# Nanobody design against 6-carboxy-5,6,7,8-tetrahydropterin synthase

The target is bacterial 6-carboxy-5,6,7,8-tetrahydropterin synthase: MITVVREVISSTAHQLRGVGCPESRGCLNMHGHNWKIRVSMSGATLDENGMLMDFSLVKRILMEFDHSCLNEHPYFQTHNPTAEELARYFFEKLNQFQAGIRCNWVRIWETENCMVEWNAD

Starting nanobody, numbered sequentially along the chain: QVQLQESGGGLVQPGGSLRLSCAASGSVSSIRSMGWYRQVPGKERELVATIIFDDLELFADSARGRFTISRGNAKNTVYLQMNNLKPEDTAVYYCWSRSSYDIGSETWGQGTQVTVSS

Computed backbone of the complex, before any changes:
Amino acid sequence: MITVVREVISSTAHQLRGVGCPESRGCLNMHGHNWKIRVSMSGATLDENGMLMDFSLVKRILMEFDHSCLNEHPYFQTHNPTAEELARYFFEKLNQFQAGIRCNWVRIWETENCMVEWNAD
Amino acid sequence: QVQLQESGGGLVQPGGSLRLSCAASGSVSSIRSMGWYRQVPGKERELVATIIFDDLELFADSARGRFTISRGNAKNTVYLQMNNLKPEDTAVYYCWSRSSYDIGSETWGQGTQVTVSS
Repeated sequence: MITVVREVISSTAHQLRGVGCPESRGCLNMHGHNWKIRVSMSGATLDENGMLMDFSLVKRILMEFDHSCLNEHPYFQTHNPTAEELARYFFEKLNQFQAGIRCNWVRIWETENCMVEWNAD
Repeated sequence: QVQLQESGGGLVQPGGSLRLSCAASGSVSSIRSMGWYRQVPGKERELVATIIFDDLELFADSARGRFTISRGNAKNTVYLQMNNLKPEDTAVYYCWSRSSYDIGSETWGQGTQVTVSS
């Protein structure tokens, strides 16, 4: 079993939708983040070039929203565009795009000190 | 169980087009993604395209811009439209599907031959 870890930086805008929120949080306004996104992928079989997977496809998934507003994507019409939901979104897609591999976890830093991890149980 | 049946392979001249189809049967409601691999004799299978249910489509570099992948009105049929075919596209094309996160949970079709020759 081989495990690789990859990291990208993605820049998006988002606006959280407050449920029961009176008005004290600035996150109810549109604002931007530079997300640091780190993912762990595992598999048993290397390709003819000695590679576990096509990293360009992983990067395409992770950079899907780069330079865009999360709120305008169909997924985030029914899911609040939080770091938790973004990590969930990437985790699900990274587990479905290629045979013989899986995603172990997705970690997203909203700021240097705030990290969310979505993982397999 | 999920079972997959490919159709649409054949012989075509360079620059031509083919449309492959893959029909899934059995436990089709559990399928999360479907797609296509291809295999040249003596080589490992390589990914061509994947459709992740919820409208995400991914393509290998060799297919990008020339191939499209789509679902039929029912969730259980997937199509690969291959345009501007080249001799390098000659291979056996396998449909695959995935229903869970577990490695080895994939289901494979028996394959359909695509031959591009002048």

All structures and binding effects described here are computed predictions, not experimental findings.

## The helical face and the neighboring loop

What happens when the binder takes Arg32Lys in CDR1 and Tyr101Leu in CDR3? Predicted affinity is essentially unchanged, and the starting design remains the parent sequence. Lys32 rests against target Gln96 as arginine does, while Leu101 keeps the tyrosine's contacts with target Phe91 and Asn95. Neither the guanidinium group nor the aromatic ring appears essential here.

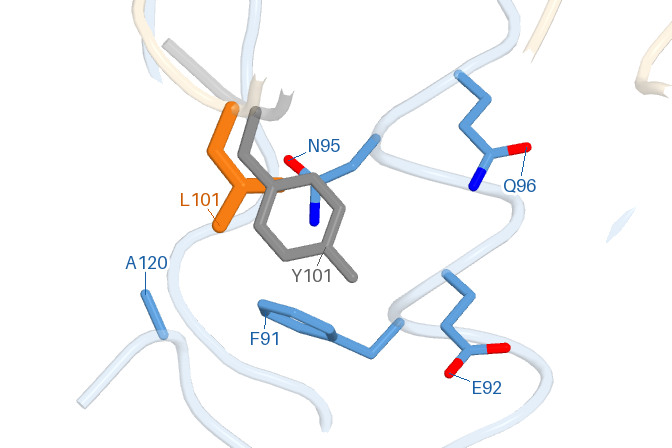
Tyr101Leu near target Phe91, Asn95 and Gln96, with the old side chain in gray, the new one in orange and target residues in blue. Throughout, dashed lines are the polar contacts of just the one model drawn; a bond that most other predictions lack is treated as absent in the text.

How does Asp54Leu in CDR2 fare? Predicted affinity holds steady, so the mutation is not kept. The aspartate has no stable partner, whereas leucine lies against target Tyr75, Tyr89 and Glu92, and binder Asp55 gains a salt bridge to target Arg88. However, binder Leu56 and Leu58 lose contact with target Lys93 and Arg60, respectively. The gains and losses may cancel.

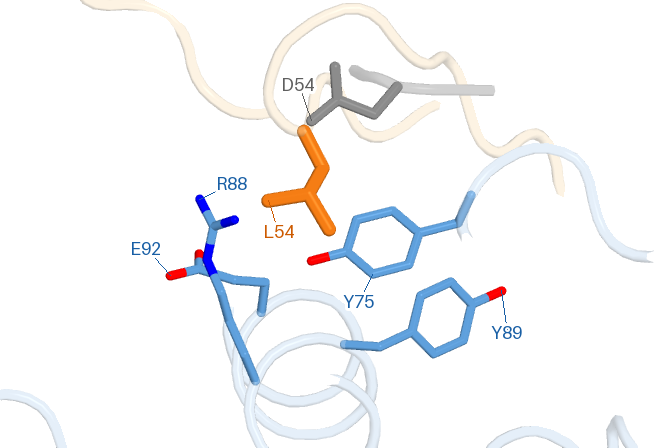
Asp54Leu with target Tyr75, Arg88, Tyr89 and Glu92.

What is the effect of Phe59Leu, also in CDR2? This design is expected to leave affinity about the same and is set aside. The phenylalanine only grazes target Leu57. Leu59 hydrogen-bonds to target Arg60 through its own backbone, an interaction that needs no particular side chain.

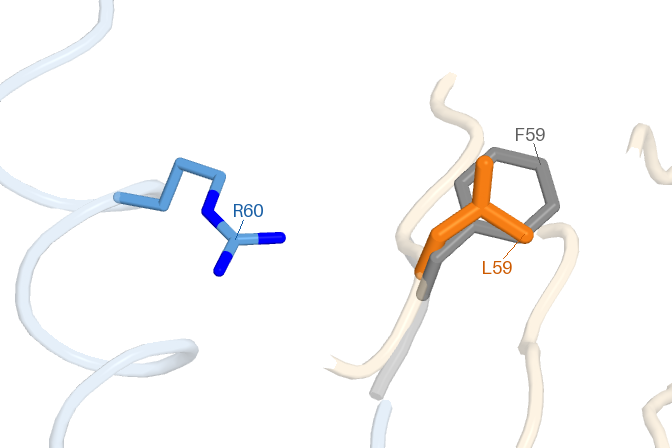
Phe59Leu beside target Arg60.

What follows from Thr50Tyr in CDR2? Predicted affinity decreases sharply, and the mutation is dropped. In the parent sequence, Thr50 sits against target Phe97 and hydrogen-bonds to its backbone. No reliable complex emerges with tyrosine, whose hydroxyl lies at the far end of a bulky ring. The site probably has room only for a short side chain.

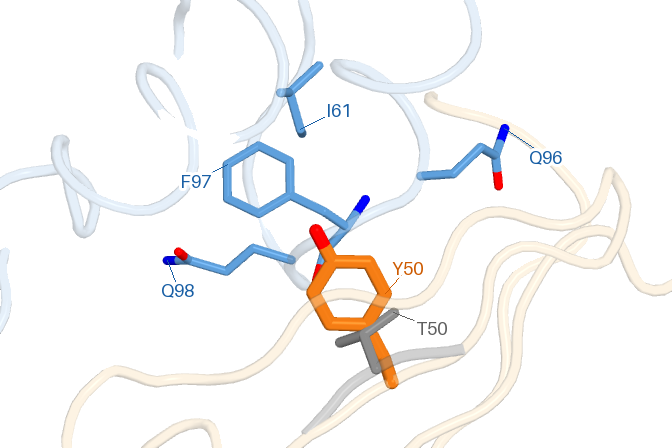
Thr50Tyr with target Ile61, Gln96, Phe97 and Gln98.

## CDR3 and CDR2 on either side of target Phe97

What do Arg98Lys and Tyr101Pro do together in CDR3? Predicted affinity hardly moves, and the parent sequence stays. Binder Arg98 hydrogen-bonds to the backbone of target Gln98 and Ile101; lysine reaches Asn95 and Ile101 instead. Either long, positive side chain can apparently serve these backbone carbonyls. Pro101 still touches target Asn95 but no longer Phe91.

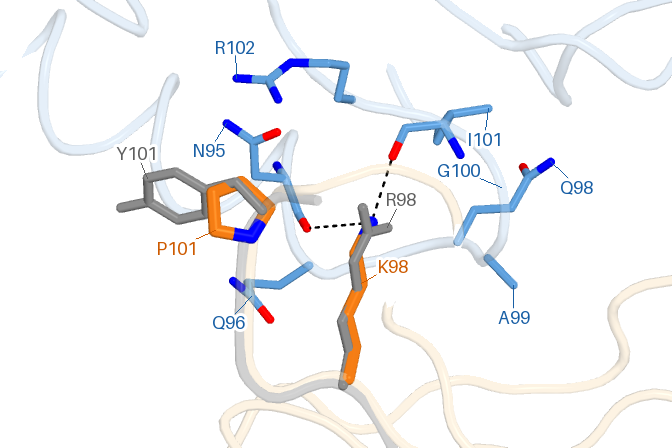
Arg98Lys and Tyr101Pro near target Asn95, Gln98 and Ile101.

How does a design with Val28Ile in CDR1 plus Tyr101Leu and Gly104Pro in CDR3 compare? It brings no appreciable change in predicted affinity and is not adopted. Binder positions 28 and 104 have no lasting target contact before or after. Leu101 now merely brushes target Gln96, and binder Ile103 loses target Met1 and Gly100. A new hydrogen bond from the backbone of binder Ser99 to target Gln96 may compensate.

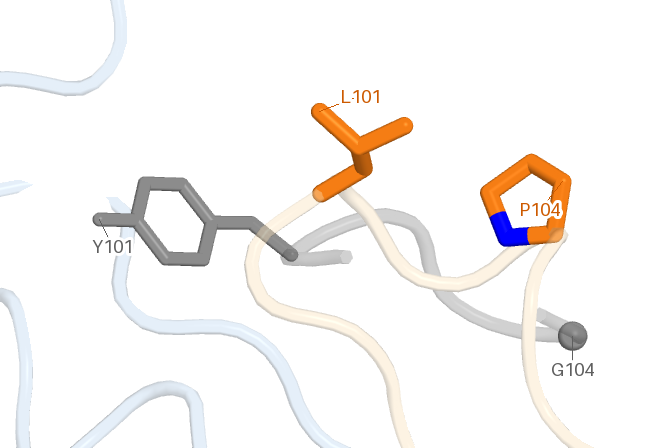
Tyr101Leu and Gly104Pro, with no target residue near enough to show.

What does Trp96Glu in CDR3 do? It is expected to reduce affinity, so tryptophan stays. The broad indole ring covers target Phe97, Gln98 and Ala99, whereas glutamate reaches only Ala99. Binder Thr50 also loses its hydrogen bond and packing with Phe97. A smaller, charged side chain seems a poor cover for this loop, and the disturbance spreads to neighboring contacts.

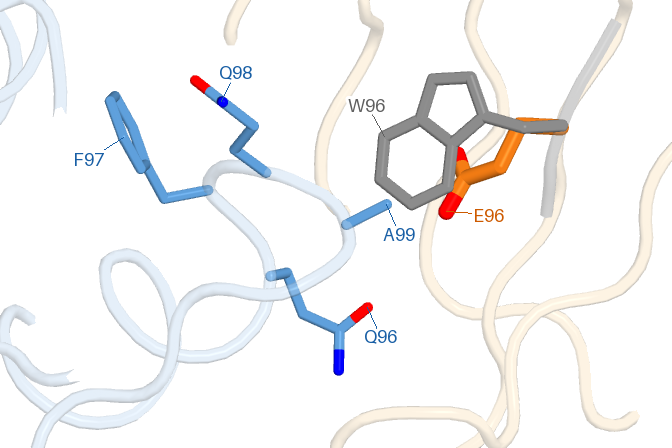
Trp96Glu against target Phe97, Gln98 and Ala99.

What comes of pairing Ile52Lys with Leu56Tyr in CDR2? Predicted affinity decreases, and neither mutation is retained. Lys52 forms a salt bridge with target Glu92 but gives up the isoleucine's contacts with Lys93 and Phe97. Tyr56 keeps the leucine's partner, target Lys93, and adds Tyr89 and hydrogen bonds. Meanwhile, binder Arg32 and Ser33 both lose target Gln96. The new polar interactions apparently fail to repay these losses, though neither mutation can be blamed alone.

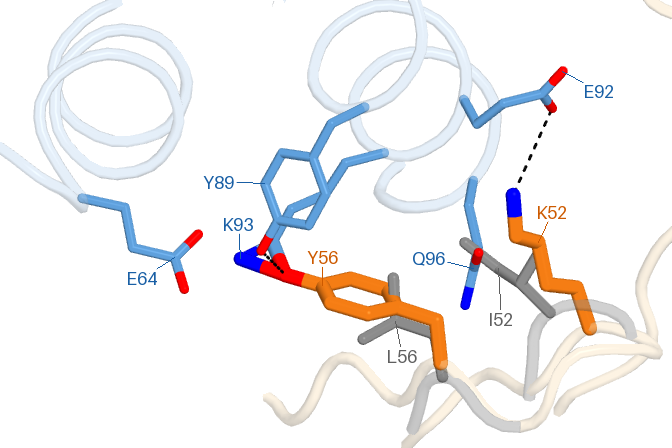
Ile52Lys and Leu56Tyr with target Tyr89, Glu92, Lys93 and Gln96.

How does the binder respond to Ser33Asn in CDR1 with Ile103Tyr and Glu106Arg in CDR3? A large decrease in predicted affinity rules this design out. In the parent sequence, Ser33 hydrogen-bonds to the backbone of target Gln96, Ile103 nestles against target Met1 and Gly100 through Arg102, and Glu106 hydrogen-bonds to the backbone of target Gly100. All three side chains grow, and one reverses charge. Crowding or lost hydrogen bonds could be responsible, but the modelled complex is too uncertain to say.

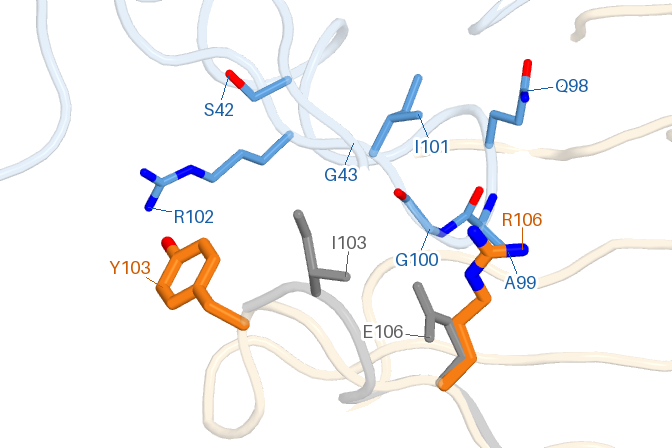
Ile103Tyr and Glu106Arg near target Ala99, Gly100, Ile101 and Arg102.

What about Leu56Ile in CDR2 together with Ser100Phe in CDR3? The pair is expected to reduce affinity and is left behind. Leu56 rests on target Lys93, which isoleucine scarcely reaches. Binder position 100 finds no steady partner as either serine or phenylalanine. These small contact changes do not clearly explain the decrease.

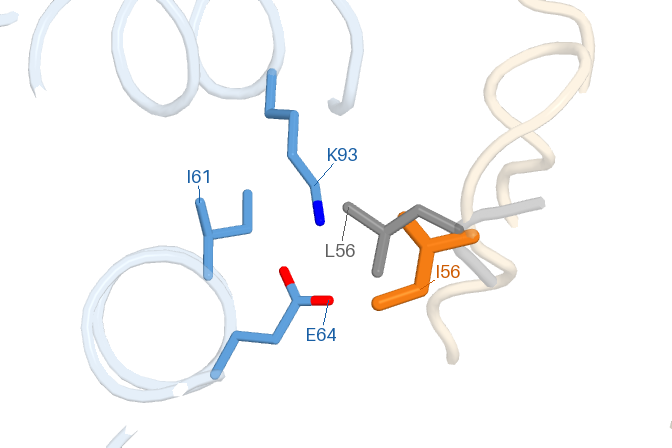
Leu56Ile near target Ile61, Glu64 and Lys93.

## Around target Asn95 and Gln96

Where do Arg32Thr in CDR1 and Arg98Thr and Tyr101Val in CDR3 take the design? Predicted affinity decreases, leaving the parent sequence in place. Thr32 keeps contact with target Gln96 and adds a hydrogen bond. Thr98, however, loses the arginine's bonds to the target backbone, and Val101 leaves target Phe91 and Asn95. Since lysine is tolerated at binder position 98, threonine's short reach is a plausible contributor.

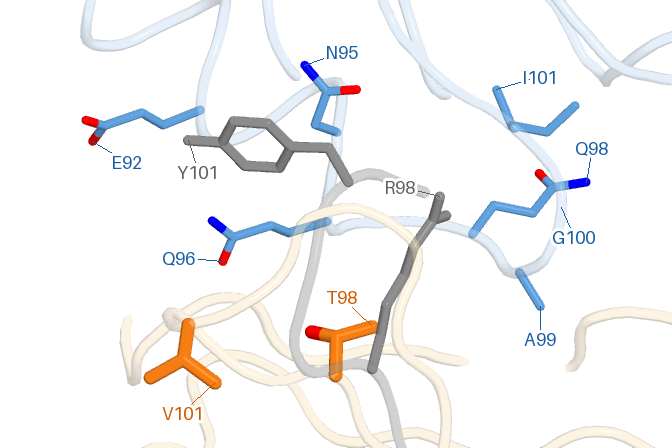
Arg98Thr and Tyr101Val with target Asn95, Gln96, Gln98 and Ile101.

What results from Ser33Asp in CDR1 combined with Arg98Thr and Tyr101Phe in CDR3? These mutations are expected to reduce affinity greatly and are discarded. No dependable binding arrangement is found. Ser33 and Arg98 both bond to the target backbone in the parent sequence; aspartate normally cannot donate a hydrogen bond, and threonine is probably too short. Phe101 preserves the ring that lies against target Phe91, making it the less likely cause.

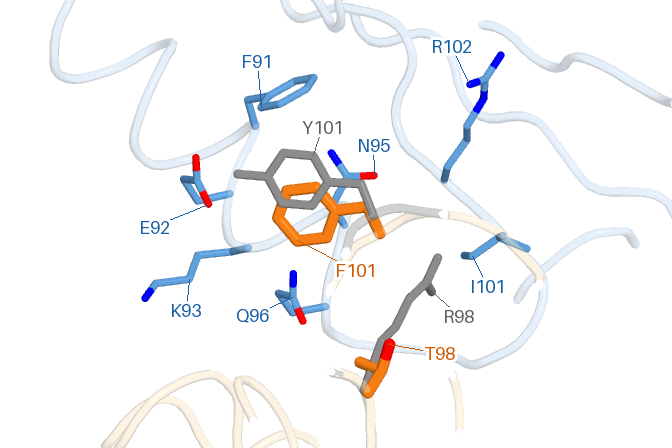
Arg98Thr and Tyr101Phe near target Phe91, Asn95, Gln96 and Ile101.

How do Ile52Leu in CDR2 and Trp96Lys and Tyr101Asn in CDR3 perform? Predicted affinity decreases steeply, and the parent sequence is retained. The model cannot place this binder with confidence. Ile52 and Trp96 both contact target Phe97 in the parent sequence, while Tyr101 lies against target Phe91 and Asn95. Replacing the tryptophan with a charged residue is the main suspect, given Trp96Glu, although this design does not isolate it.

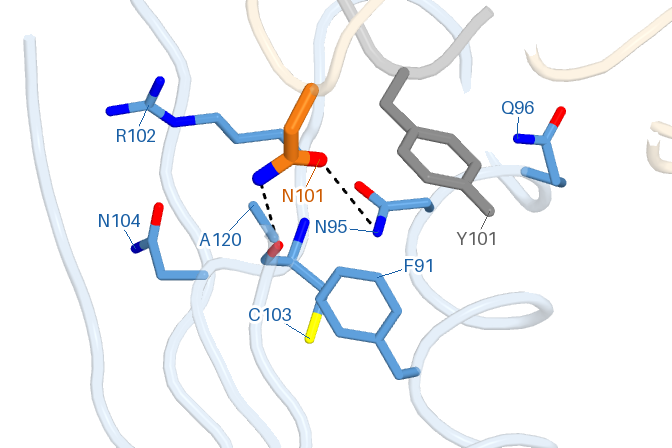
Tyr101Asn near target Phe91, Asn95 and Gln96.

What is the outcome of Ser33Arg in CDR1 with Leu58Val in CDR2? The design is expected to reduce affinity and goes no further. Arg33 trades the serine's hydrogen bond to the backbone of target Gln96 for a salt bridge with target Glu92. The binder shifts, so Val58 meets target Lys93 and Gln96 instead of Arg60 and Ile61, while still touching Phe97. Binder Thr50 loses its hydrogen bond to Phe97. Again, a new salt bridge seems not to offset a disturbed fit.

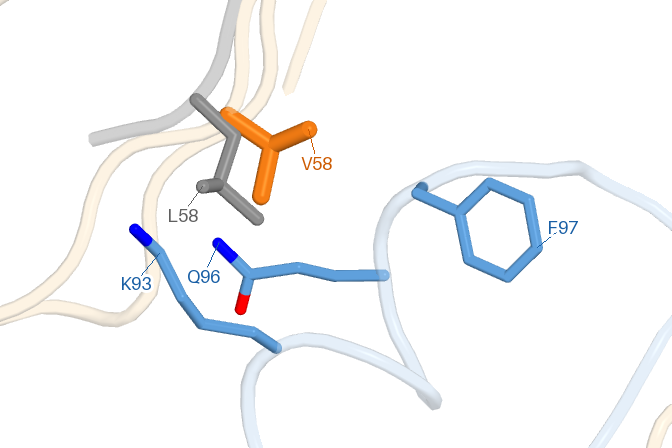
Leu58Val with target Lys93, Gln96 and Phe97.

What does Tyr101Asp in CDR3 do on its own? Predicted affinity increases, and this design becomes the parent sequence. Aspartate keeps the contact with target Asn95 but gives up Phe91, and binder Leu56 loses target Lys93. These losses do not explain the gain. A small, charged residue may suit this edge of the interface, but size alone is an unlikely reason, since smaller residues in earlier designs bring no benefit.

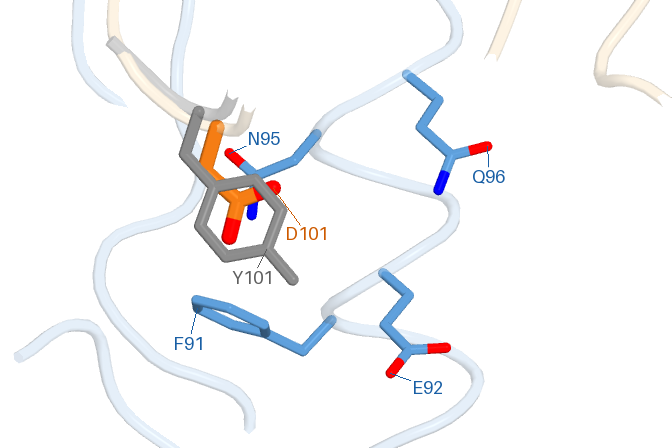
Tyr101Asp beside target Phe91, Glu92, Asn95 and Gln96.

## The patch around target Lys93 and the surrounding binder loops

How does Ile52Tyr in CDR2 affect the new parent sequence? Predicted affinity stays level, so the mutation is not carried forward. Here Ile52 touches target Lys93 and Gln96. Tyrosine adds Phe97 and a hydrogen bond to the backbone of Lys93. Binder Asp54 gains a salt bridge to that lysine, but binder Asp55 loses its contacts with target Tyr89 and Lys93, perhaps evening the balance.

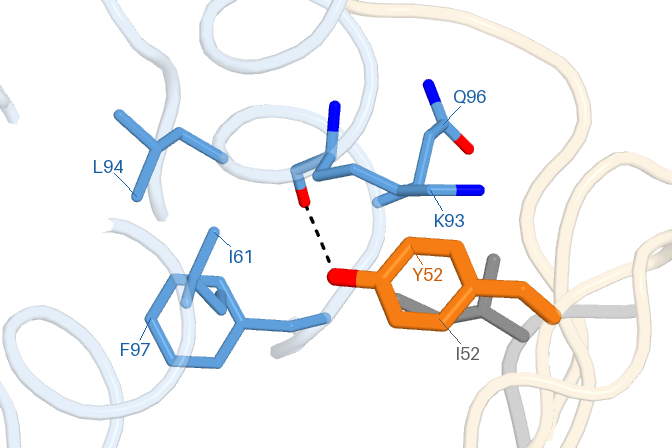
Ile52Tyr with target Ile61, Lys93, Gln96 and Phe97.

What happens with Ile52Phe and Leu56Ile in CDR2? Together they are expected to enhance affinity, and both enter the parent sequence. Phe52 keeps target Lys93 and Gln96 and extends to Ile61 and Phe97, a hydrophobic patch well suited to a nonpolar ring. Ile56 lies against target Glu64, as leucine does in the preceding parent sequence. Binder Phe53 gains target Lys93, and binder Asp54 takes over from Asp55 in hydrogen-bonding to target Tyr89. Better filling of the patch is a plausible reason, but the two mutations share the credit.

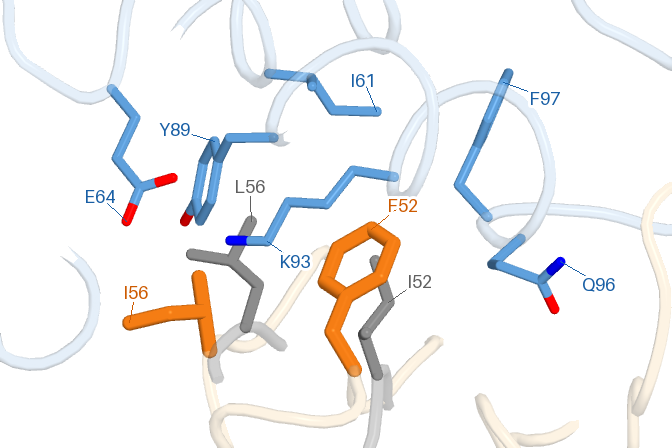
Ile52Phe and Leu56Ile with target Ile61, Glu64, Lys93 and Phe97.

What does Arg98Lys alone do in CDR3? It leaves predicted affinity much as it is, and arginine stays. Arg98 now hydrogen-bonds to the backbone of target Asn95, Gln98 and Ile101 and leans on Gln96. Lysine retains only the bonds to Asn95 and Ile101, which appear sufficient.

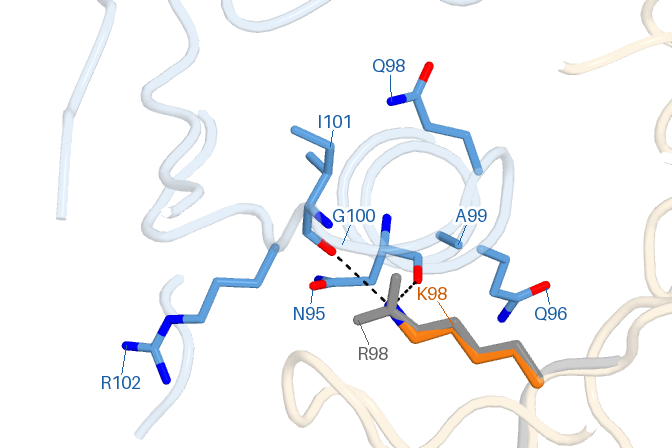
Arg98Lys near target Asn95, Gln96, Gln98 and Ile101.

How do Ile31Gly in CDR1, Glu57Pro in CDR2 and Ser99Thr in CDR3 fare? Predicted affinity increases, and all three are carried forward. None makes a firm target contact: Gly31 comes to skim target Gln96, Thr99 loses the serine's faint touch on it, and position 57 has no steady partner before or after. Elsewhere, binder Ser33 switches its hydrogen bond from the backbone of Gln96 to the side chain, and binder Trp96 gains target Ala99. Direct contacts do not account for the result; altered loop shape or flexibility might.

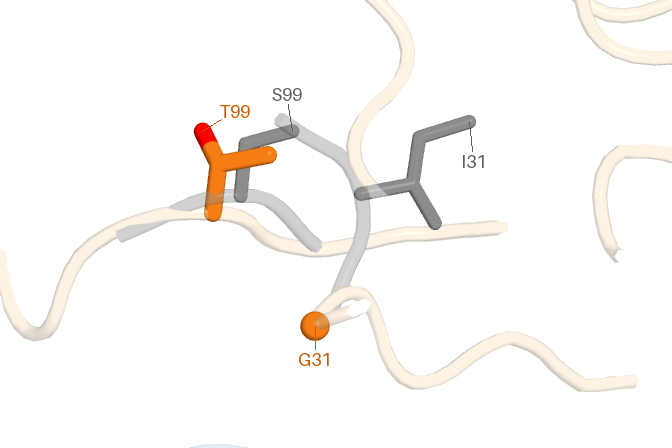
Ile31Gly and Ser99Thr, with no target residue close enough to appear.

## What the target asks of a binder

The best design carries Ile31Gly, Ile52Phe, Leu56Ile, Glu57Pro, Ser99Thr and Tyr101Asp. Its modelled interface is confident, and its predicted affinity is far higher than that of the starting nanobody.

Final sequence: QVQLQESGGGLVQPGGSLRLSCAASGSVSSGRSMGWYRQVPGKERELVATIFFDDIPLFADSARGRFTISRGNAKNTVYLQMNNLKPEDTAVYYCWSRTSDDIGSETWGQGTQVTVSS

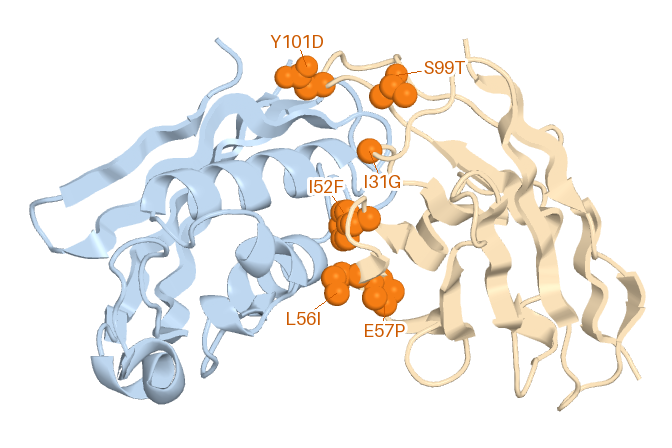
The final complex, with the target in pale blue, the binder in pale orange and side chains that differ from the start as orange spheres.

The predictions favor a binder that wraps the target stretch from Gln96 to Ile101, covering it with nonpolar surface and hydrogen-bonding to its backbone. Binder Trp96 supplies a broad ring over the loop, and Thr50 a short hydroxyl-bearing side chain beside target Phe97. Binder position 98 appears to need a long, positive donor, either arginine or lysine. Ser33 is best kept small, as every design replacing it has lower predicted affinity, though always alongside other mutations. Binder Tyr37, Ile103, Glu106 and Trp108 complete the contacts around target Ala99 and Gly100.

On the helical side, the predictions favor hydrophobic cover for target Ile61 and Phe97, provided by binder Phe52, introduced with Ile56, and by Leu58. Binder position 101 tolerates several side chains and does best with aspartate.

The changes to avoid, according to these predictions, are a bulky residue at binder position 50, a charged one at 96 and probably a short one at 98. Salt bridges to target Glu92 are also disfavored when they come at the cost of the established fit around Gln96 and Phe97.